Fitting a nanobody to a Tobe domain

The nanobody covers a patch of β-strands and adjoining loops on a Tobe domain protein from Microscilla. Small hydrophobic side chains lie there among polar and charged ones.

The target sequence is MNQLTGNITSINSQAHLSLVQVLVAQHTLQVLLIDTPQTAEYLQTGQNIELLFKETEVLLALAPLSGNISVPNQLPCTVQAIVEDTLLSKVSLDFAGYRITSVVTTPALQQMQLALGQQVVAMVKANEIMLAS

The starting nanobody is QVQLVESGGGLVQAGGSLRLSCAASGFTFSVWRMEWYRQAPGKEREGFAAISSDGHGTRYADSVKGRFTISRDNAKNTVYLQMNSLKPEDTAVYYCNVERMKSIYEDVDYWGQGTQVTVSA

Modelled complex:
């Protein structure tokens, strides 16, 4: 489970959904929740919050990103380490002093031909991020 | 073999300054984020400062923000901690840390032996 710490900077709600912007370091992340300020006390502008997302939900692309992609969270990272197993591989990333881990299939990772110290873009969908107070 | 060696601790009066160093070896230091932790008497070890591999991203716990500065020199494989405006509550053993992957299922923390900082009133 990846964990970042940030500050809620905006909340736009409609029906039972909220689109939340969270500032983490100097990057704004989007989080889509089935929750609203009326149903969740933590959901307030200015609130310090933890962002949680699964390692298997982190996509990797070589930097710079060379296409329009509907994933709003695009985090510039440096590759710290790679561990390959038979079916799955794990990549350790540095995002502005945070550790992010991505778990991908070994064939998919091998096609990328990543090197240590390489610049990549880590991507996570807005609906795959959870908030915790 | 990963090794981290902290130095620069000592006794200092409240309001004083110290600069800690952590010499690193046994891994590709220049691509790794680094952290400083501390353990006060009777308390759990806590992380309070982190630095990105290129040195441009820094993070601080609220208790040290504005007083402590983390930095690094990748040519010397060394991470630094400048501590200013020290308070008695900063008294602790200070450790540098790197968390590395052991397998796809498991990570391992590497620690130095620590350096004692004592802040007298």
């Amino acid at each position: 489970m990846n964990q970042l710490t940030g500050n809620i900077t905006s909340i736009n709600s409609q029906a039972h959904l909220s689109l939340v912007q969270v500032l983490v370091a100097q990057h704004t992340l989007q989080v889509l929740l089935i929750d609203t300020p009326q149903t969740a006390e933590y959901l307030q502008t200015g609130q310090n919050i933890e962002l949680l997302f699964k390692e298997t939900e982190v996509l990797l692309a070589l930097a710079p990103l060379s296409g329009n992609i509907s994933v709003p969270n695009q985090l510039p990272c440096t590759v710290q380490a790679i561990v390959e197993d038979t079916l799955l591989s794990k990549v350790s990333l540095d995002f502005a002093g945070y550790r992010i881990t991505s778990v991908v299939t070994t064939p998919a990772l091998q096609q990328m031909q990543l090197a240590l110290g390489q610049q990549v873009v880590a991507m996570v969908k807005a609906n795959e991020i959870m908030l915790a107070s | 073999q990963v090794q981290l060696v902290e130095s620069g601790g000592g006794l200092v009066q409240a309001g004083g300054s110290l600069r800690l160093s952590c010499a690193a070896s046994g891994f590709t230091f220049s691509v790794w984020r680094m952290e400083w932790y501390r353990q006060a008497p009777g308390k759990e070890r806590e992380g309070f400062a982190a630095i990105s591999s290129d040195g441009h991203g820094t993070r601080y716990a609220d208790s040290v923000k504005g007083r402590f500065t983390i930095s690094r020199d990748n040519a010397k494989n060394t991470v630094y901690l400048q501590m200013n405006s020290l308070k008695p509550e900063d008294t602790a053993v200070y450790y540098c840390n790197v968390e590395r992957m052991k397998s796809i299922y498991e990570d391992v923390d590497y620690w130095g032996q620590g350096t004692q900082v004592t802040v007298s009133a």

All structures and effects on binding here are computed predictions, not measurements. Numbering is sequential along each chain and follows no antibody scheme. Edits are always to the binder, and each design is compared with the best so far, the working design.

We begin with Ser52Asp+Glu99Pro+Ile104Val. In CDR2, Ser52 rests on target Ala96. In CDR3, Glu99 forms a salt bridge with target Arg99, and Ile104 covers target Val83, Asp85, Ser89 and Lys90. Under these edits, predicted binding is far worse, and no reliable pose emerges. Proline cannot keep the salt bridge and valine offers less surface, but the blame cannot be divided.

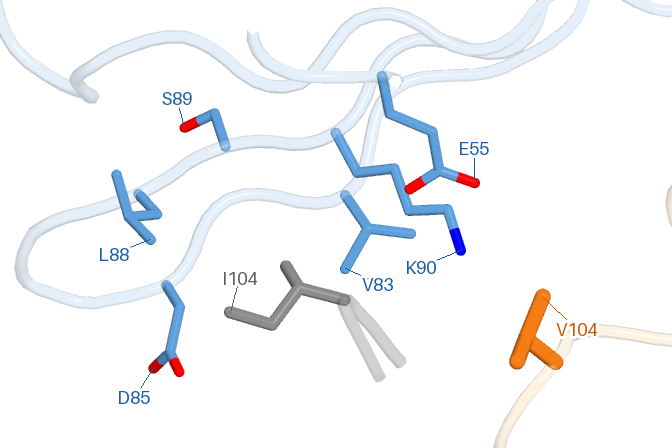
Ile104Val is laid onto the earlier pose near target Val83, Asp85 and Lys90, with the old side chain gray, the new one orange and target residues blue. The close-ups each come from a single predicted structure, whose polar contacts are dashed; the discussion ignores those that don't recur across predictions.

Ala50Val+Met101Ile changes a CDR2 alanine that grazes target Gly97 and a CDR3 methionine spanning target Ala81 to Val83 and Lys90 to Ser92. This mutant should bind more avidly, and it becomes the working design. Val50 now packs against Gly97, while Ile101 keeps target Ala81, Val83, Lys90 and Ser92. Valine may fill space beside the glycine, though either edit could supply the gain.

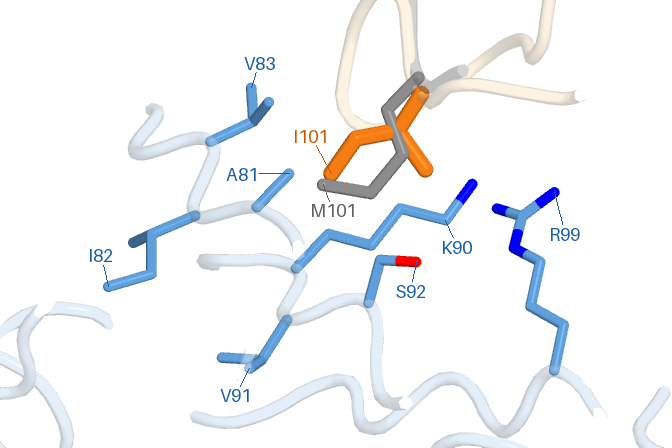
Met101Ile is shown with target Ala81, Val83, Lys90 and Ser92.

Ile101Leu+Tyr105Arg alters that isoleucine and a CDR3 tyrosine that brushes target Asp85. By the model's account, the pair likely diminishes binding greatly. There is no dependable pose to inspect, though an arginine near target Lys90 might be repelled.

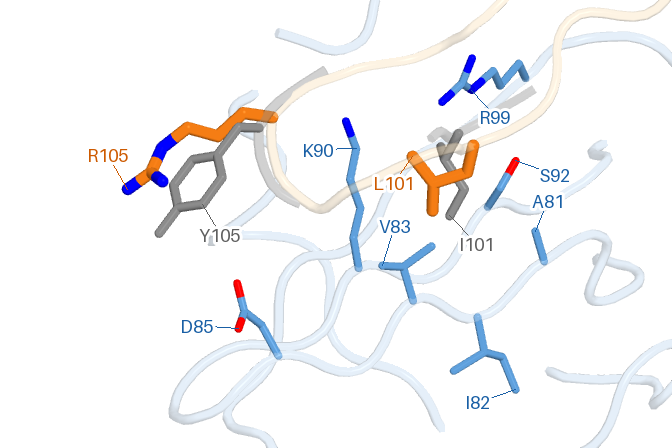
Ile101Leu+Tyr105Arg is shown with target Val83, Asp85 and Lys90.

Val50Ile+Ile104Met changes the residues lying on target Gly97 and on target Asp85, Leu88, Ser89 and Lys90, respectively. Owing to these edits, the modelled complex weakens. Both residues keep their partners, and Met104 adds target Val83. Elsewhere, binder Arg33 loses its backbone hydrogen bond to target Gln80 as other bonds form. The contacts do not clearly explain the decline.

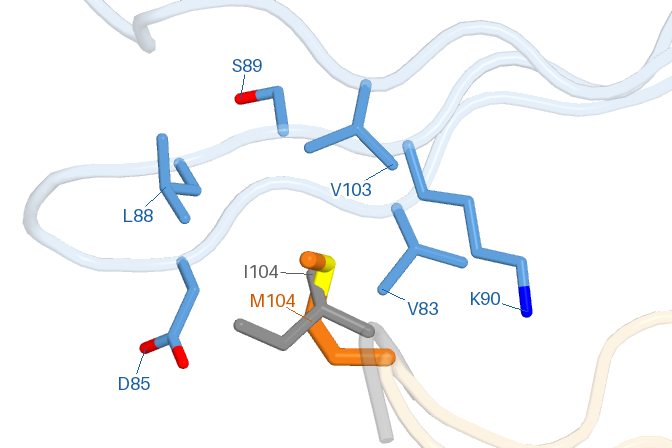
Ile104Met is shown with target Val83, Asp85, Leu88 and Lys90.

Consider Ser53Lys+Asp107Gly. Ser53 in CDR2 hydrogen-bonds to target Asp94 through both backbone and side chain, and Asp107 in CDR3 forms salt bridges with target Lys90 and Arg99. What the pair does, in the prediction, is sharply reduce binding. The pose becomes uncertain, plausibly because two polar anchors are disturbed at once.

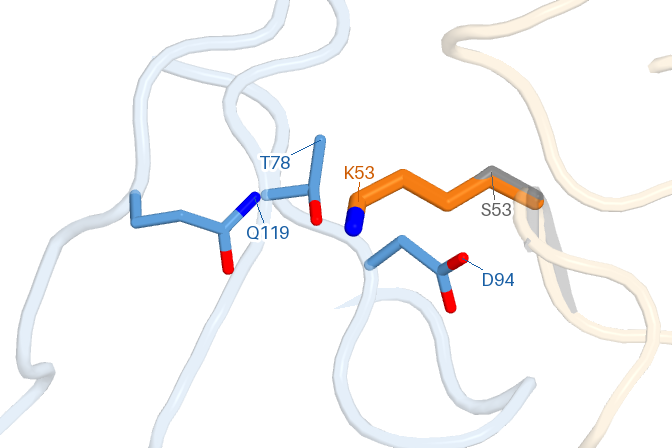
Ser53Lys is laid onto the earlier pose beside target Thr78, Asp94 and Gln119.

Val31His+Ile101Val replaces a CDR1 valine touching target Gln80 and Gly117, and shortens the isoleucine that reaches target Ser92. Predicted affinity comes out behind that of the working design. His31 trades Gln80 for target Leu116, and Val101 loses Ser92. Either loss may outweigh the new backbone hydrogen bonds from CDR3 to target Lys90.

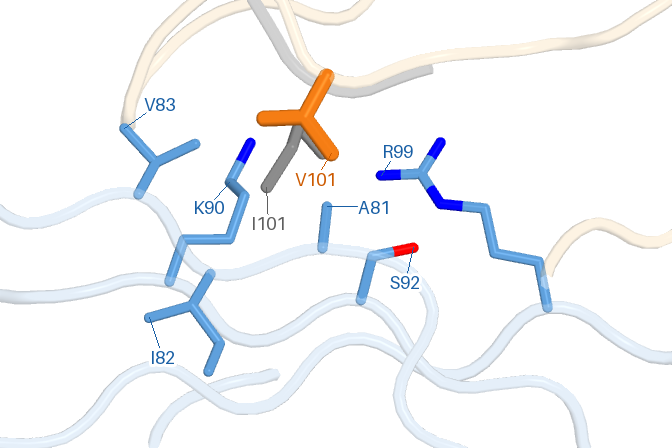
Ile101Val is shown with target Ala81, Val83, Lys90 and Ser92.

Ser52Gly+Ser53Leu+Ile104Val edits the serines on target Ala96 and Asp94, along with the isoleucine beside target Leu88. Computed binding is far worse, with no settled pose. Leucine cannot replace a hydroxyl's hydrogen bond, glycine may loosen CDR2, and valine has less reach, so all three could contribute.

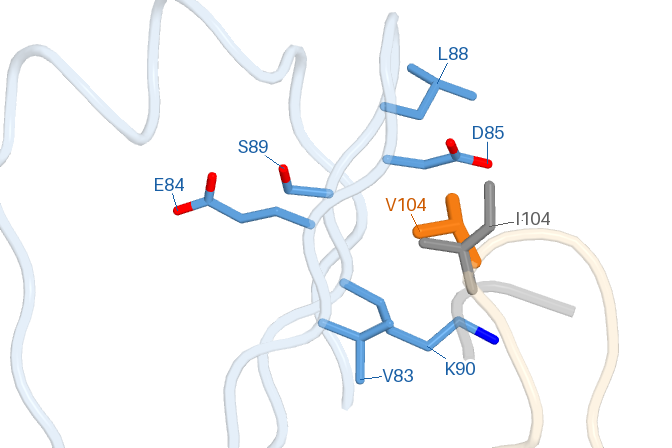
Ile104Val is shown with target Asp85, Leu88, Ser89 and Lys90.

Val50Leu+Ile101Trp enlarges the residues facing target Gly97 and the target strands around Val83 and Ser92. This mutant should bind much less avidly, and it cannot be placed with confidence. One or both sites may lack room for the added bulk.

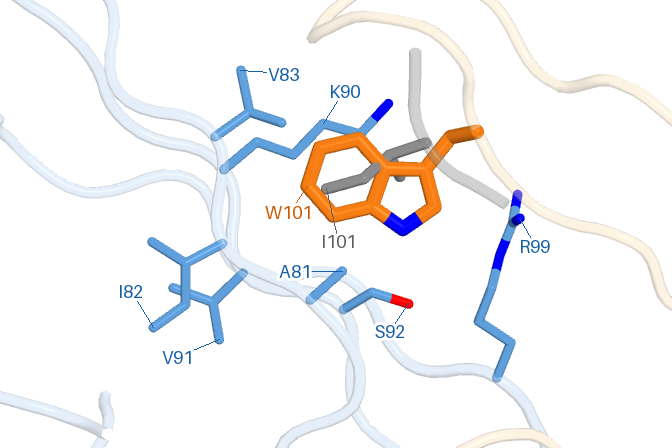
Ile101Trp is shown with target Ala81, Val83, Lys90 and Ser92.

Ser53His+Ile101Leu revisits the serine bonded to target Asp94 and the isoleucine on those strands. The model indicates that the pair likely enhances binding, and it becomes the working design. His53 keeps both hydrogen bonds to Asp94, adds one to target Thr78, and lies against both residues. Leu101 keeps isoleucine's partners, while binder Asp107 loses its bridge to target Lys90. The polar ring is a plausible source of the gain, though it is not tested alone. Since leucine is acceptable here, suspicion for the earlier Ile101Leu+Tyr105Arg result falls on the arginine.

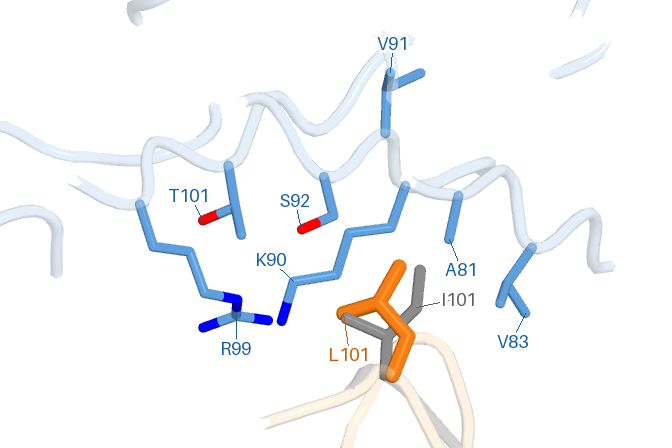
Ile101Leu is shown with target Ala81, Val83, Lys90 and Ser92.

Thr28Leu+Asp107Trp changes a CDR1 threonine that skims target Leu116 and the aspartate still paired with target Arg99. The predicted complex weakens greatly. Leu28 settles on Leu116 and Trp107 on target Ser92 and Arg99, but the salt bridge is gone, and binder Trp32 and Arg33 lose hydrogen bonds to target Gln80 while Val31 gains one. The larger side chains may nudge the binder out of position.

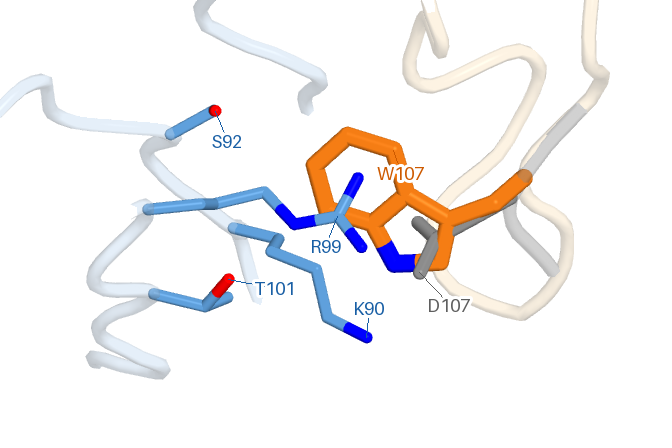
Asp107Trp is shown with target Lys90, Ser92 and Arg99.

In Thr28Val+Lys102Glu+Ile104Phe, that threonine is edited along with a CDR3 lysine that has no lasting contact and the isoleucine on target Val83, Asp85, Ser89 and Lys90. The expected effect is to boost binding, and all three edits enter the working design. Phe104 gives up Val83, reaches target Leu88 and Val103, and makes a backbone hydrogen bond to Lys90. Val28 and Glu102 only graze the target. The broad ring probably suits this partly hydrophobic patch, though the charge reversal could also help near a target lysine.

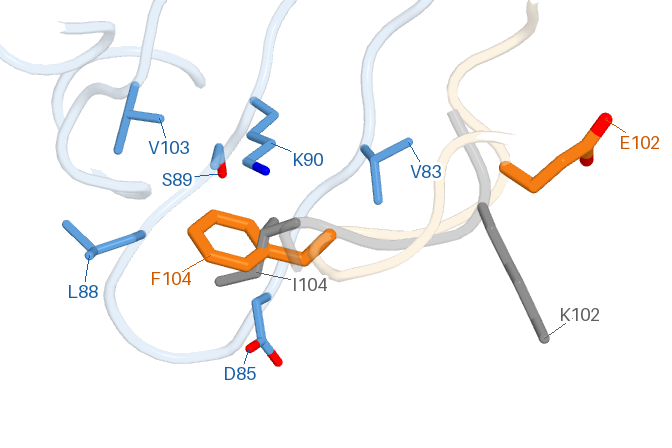
Ile104Phe+Lys102Glu is shown with target Val83, Leu88, Lys90 and Val103.

Ser52Trp+Phe104His replaces the serine on target Ala96 and the ring on target Leu88 and Val103. Computed affinity comes out far behind, without a trustworthy pose. Tryptophan may crowd the target loop, and histidine may be too polar for the patch.

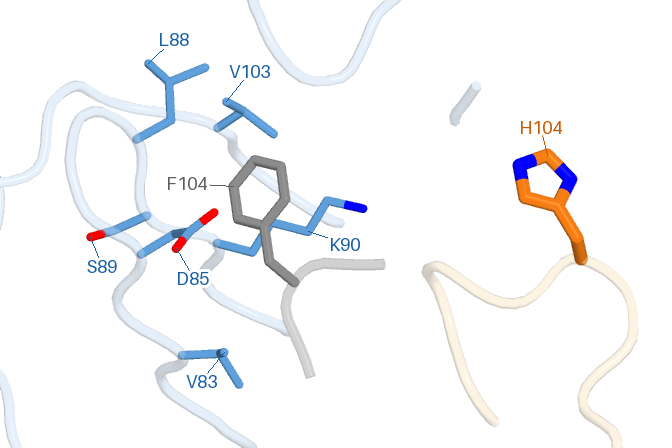
Phe104His is laid onto the earlier pose near target Leu88, Lys90 and Val103.

Ser103Gly+Asp107Ser alters a CDR3 serine that hardly meets target Val83 and the aspartate bridging to target Arg99. Under these edits, predicted binding is essentially unaffected, and the working design stays. Gly103 remains marginal, while Ser107 hydrogen-bonds to Arg99, which may compensate for the salt bridge.

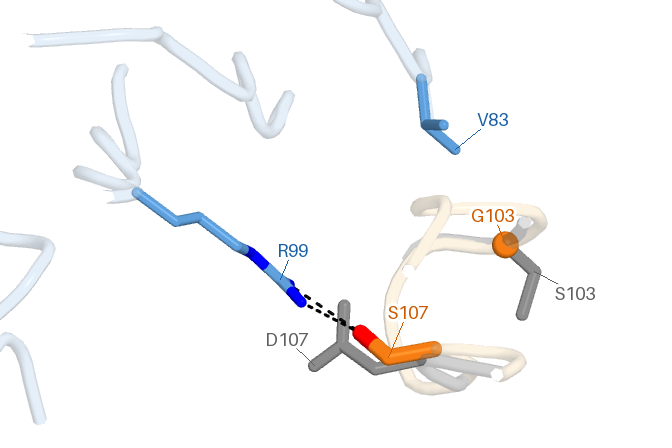
Asp107Ser+Ser103Gly is shown with target Val83 and Arg99.

Val31Thr+Asp107Trp changes the valine on target Gln80 and Gly117 together with the same aspartate. This mutant should bind less avidly. Thr31 keeps the backbone bond to Gln80 but no longer packs against it, and Trp107 again lies on target Ser92 and Arg99. Packing seems a poor substitute for a polar partner to that arginine, although threonine may share the cost.

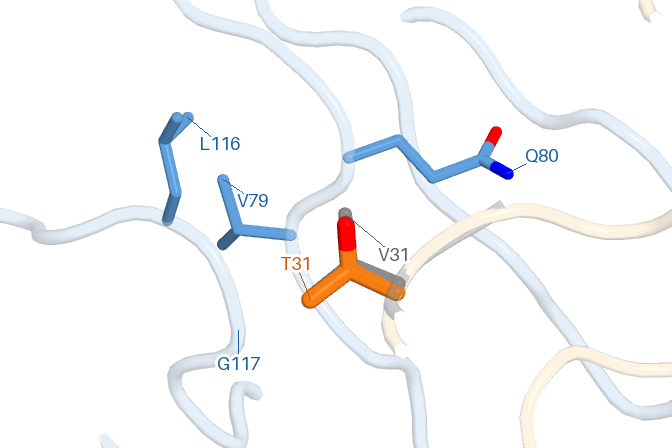
Val31Thr is shown with target Gln80, Leu116 and Gly117.

Val31Asp+Ser52Tyr+Leu101Tyr reaches into all three CDRs, at their contacts with target Gln80, Ala96 and Val83, respectively. According to the model, it likely diminishes binding severely, and the pose is unresolved. Two large rings replacing compact side chains may not fit, and aspartate puts a charge where a nonpolar group sat.

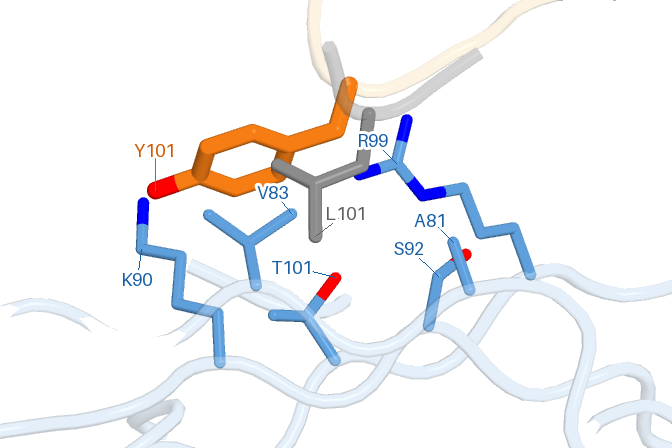
Leu101Tyr is laid onto the earlier pose near target Val83, Lys90 and Ser92.

Ser103Thr+Phe104Leu+Asp107Gly edits the serine near target Val83, the ring on target Leu88 and Val103, and the aspartate on target Arg99. With these edits, the modelled complex weakens. Thr103 stays peripheral, Leu104 picks up Val83 but loses Leu88 and Val103, and Gly107 scarcely reaches Arg99. Shorter reach and the missing salt bridge are both plausible causes.

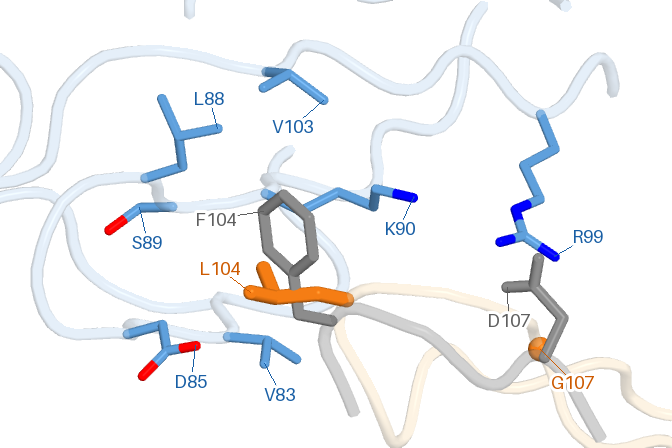
Phe104Leu+Asp107Gly is shown with target Leu88, Arg99 and Val103.

His53Tyr+Ser103Arg replaces the histidine bonded to target Thr78 and Asp94 and the serine near target Val83. The predicted effect is to reduce binding greatly. Tyr53 hydrogen-bonds to target Thr78 and Gln119 and keeps the backbone bond to Asp94, but loses the side-chain bond to it. That loss may matter, as may the positive charge of Arg103, which only brushes Val83.

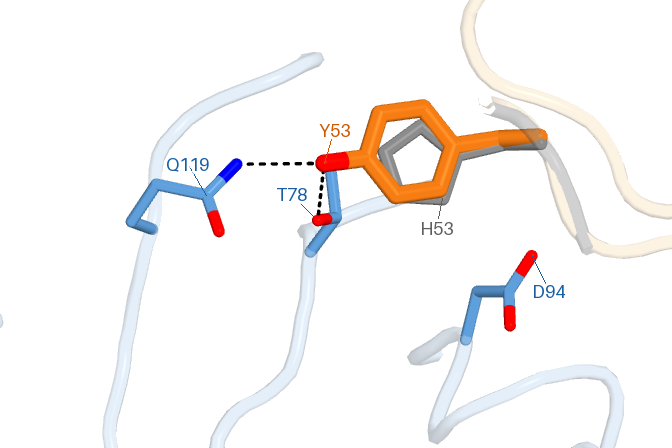
His53Tyr is shown with target Thr78, Asp94 and Gln119.

The best design overall carries Thr28Val+Ala50Val+Ser53His+Met101Leu+Lys102Glu+Ile104Phe and is predicted to bind far better than the start, in a confidently modelled pose.

Its sequence is QVQLVESGGGLVQAGGSLRLSCAASGFVFSVWRMEWYRQAPGKEREGFAVISHDGHGTRYADSVKGRFTISRDNAKNTVYLQMNSLKPEDTAVYYCNVERLESFYEDVDYWGQGTQVTVSA

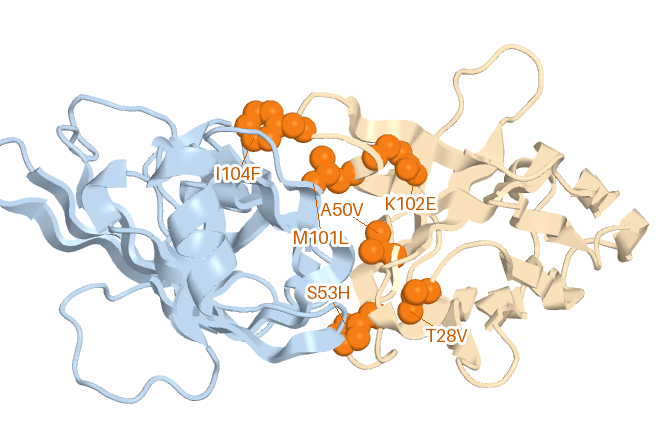
The whole final complex shows the target in pale blue and the binder in pale orange, with side chains that differ from the start as orange spheres.

What does this target want? Because the edits come in groups, each preference is an inference. In CDR3, the predictions favor leucine or isoleucine at 101, against target Val83, Lys90 and Ser92, and phenylalanine at 104, extending to target Leu88 and Val103. They also favor polar partners for target Arg99, supplied by binder Glu99 and by aspartate or serine at 107.

In CDR2, they favor valine at 50 against target Gly97, serine at 52 against target Ala96, and histidine at 53, bonding to both target Thr78 and Asp94. In CDR1, Val31 and Trp32 hold target Gln80, while Arg33 lies along target Gly97 to Arg99.

The predictions argue against replacing binder Ser52 or Val31, enlarging 50 beyond valine, or giving up the side-chain bond from 53 to target Asp94. They also disfavor aromatic bulk at 101 or 107, a smaller or polar side chain at 104, and arginine at 103 or 105.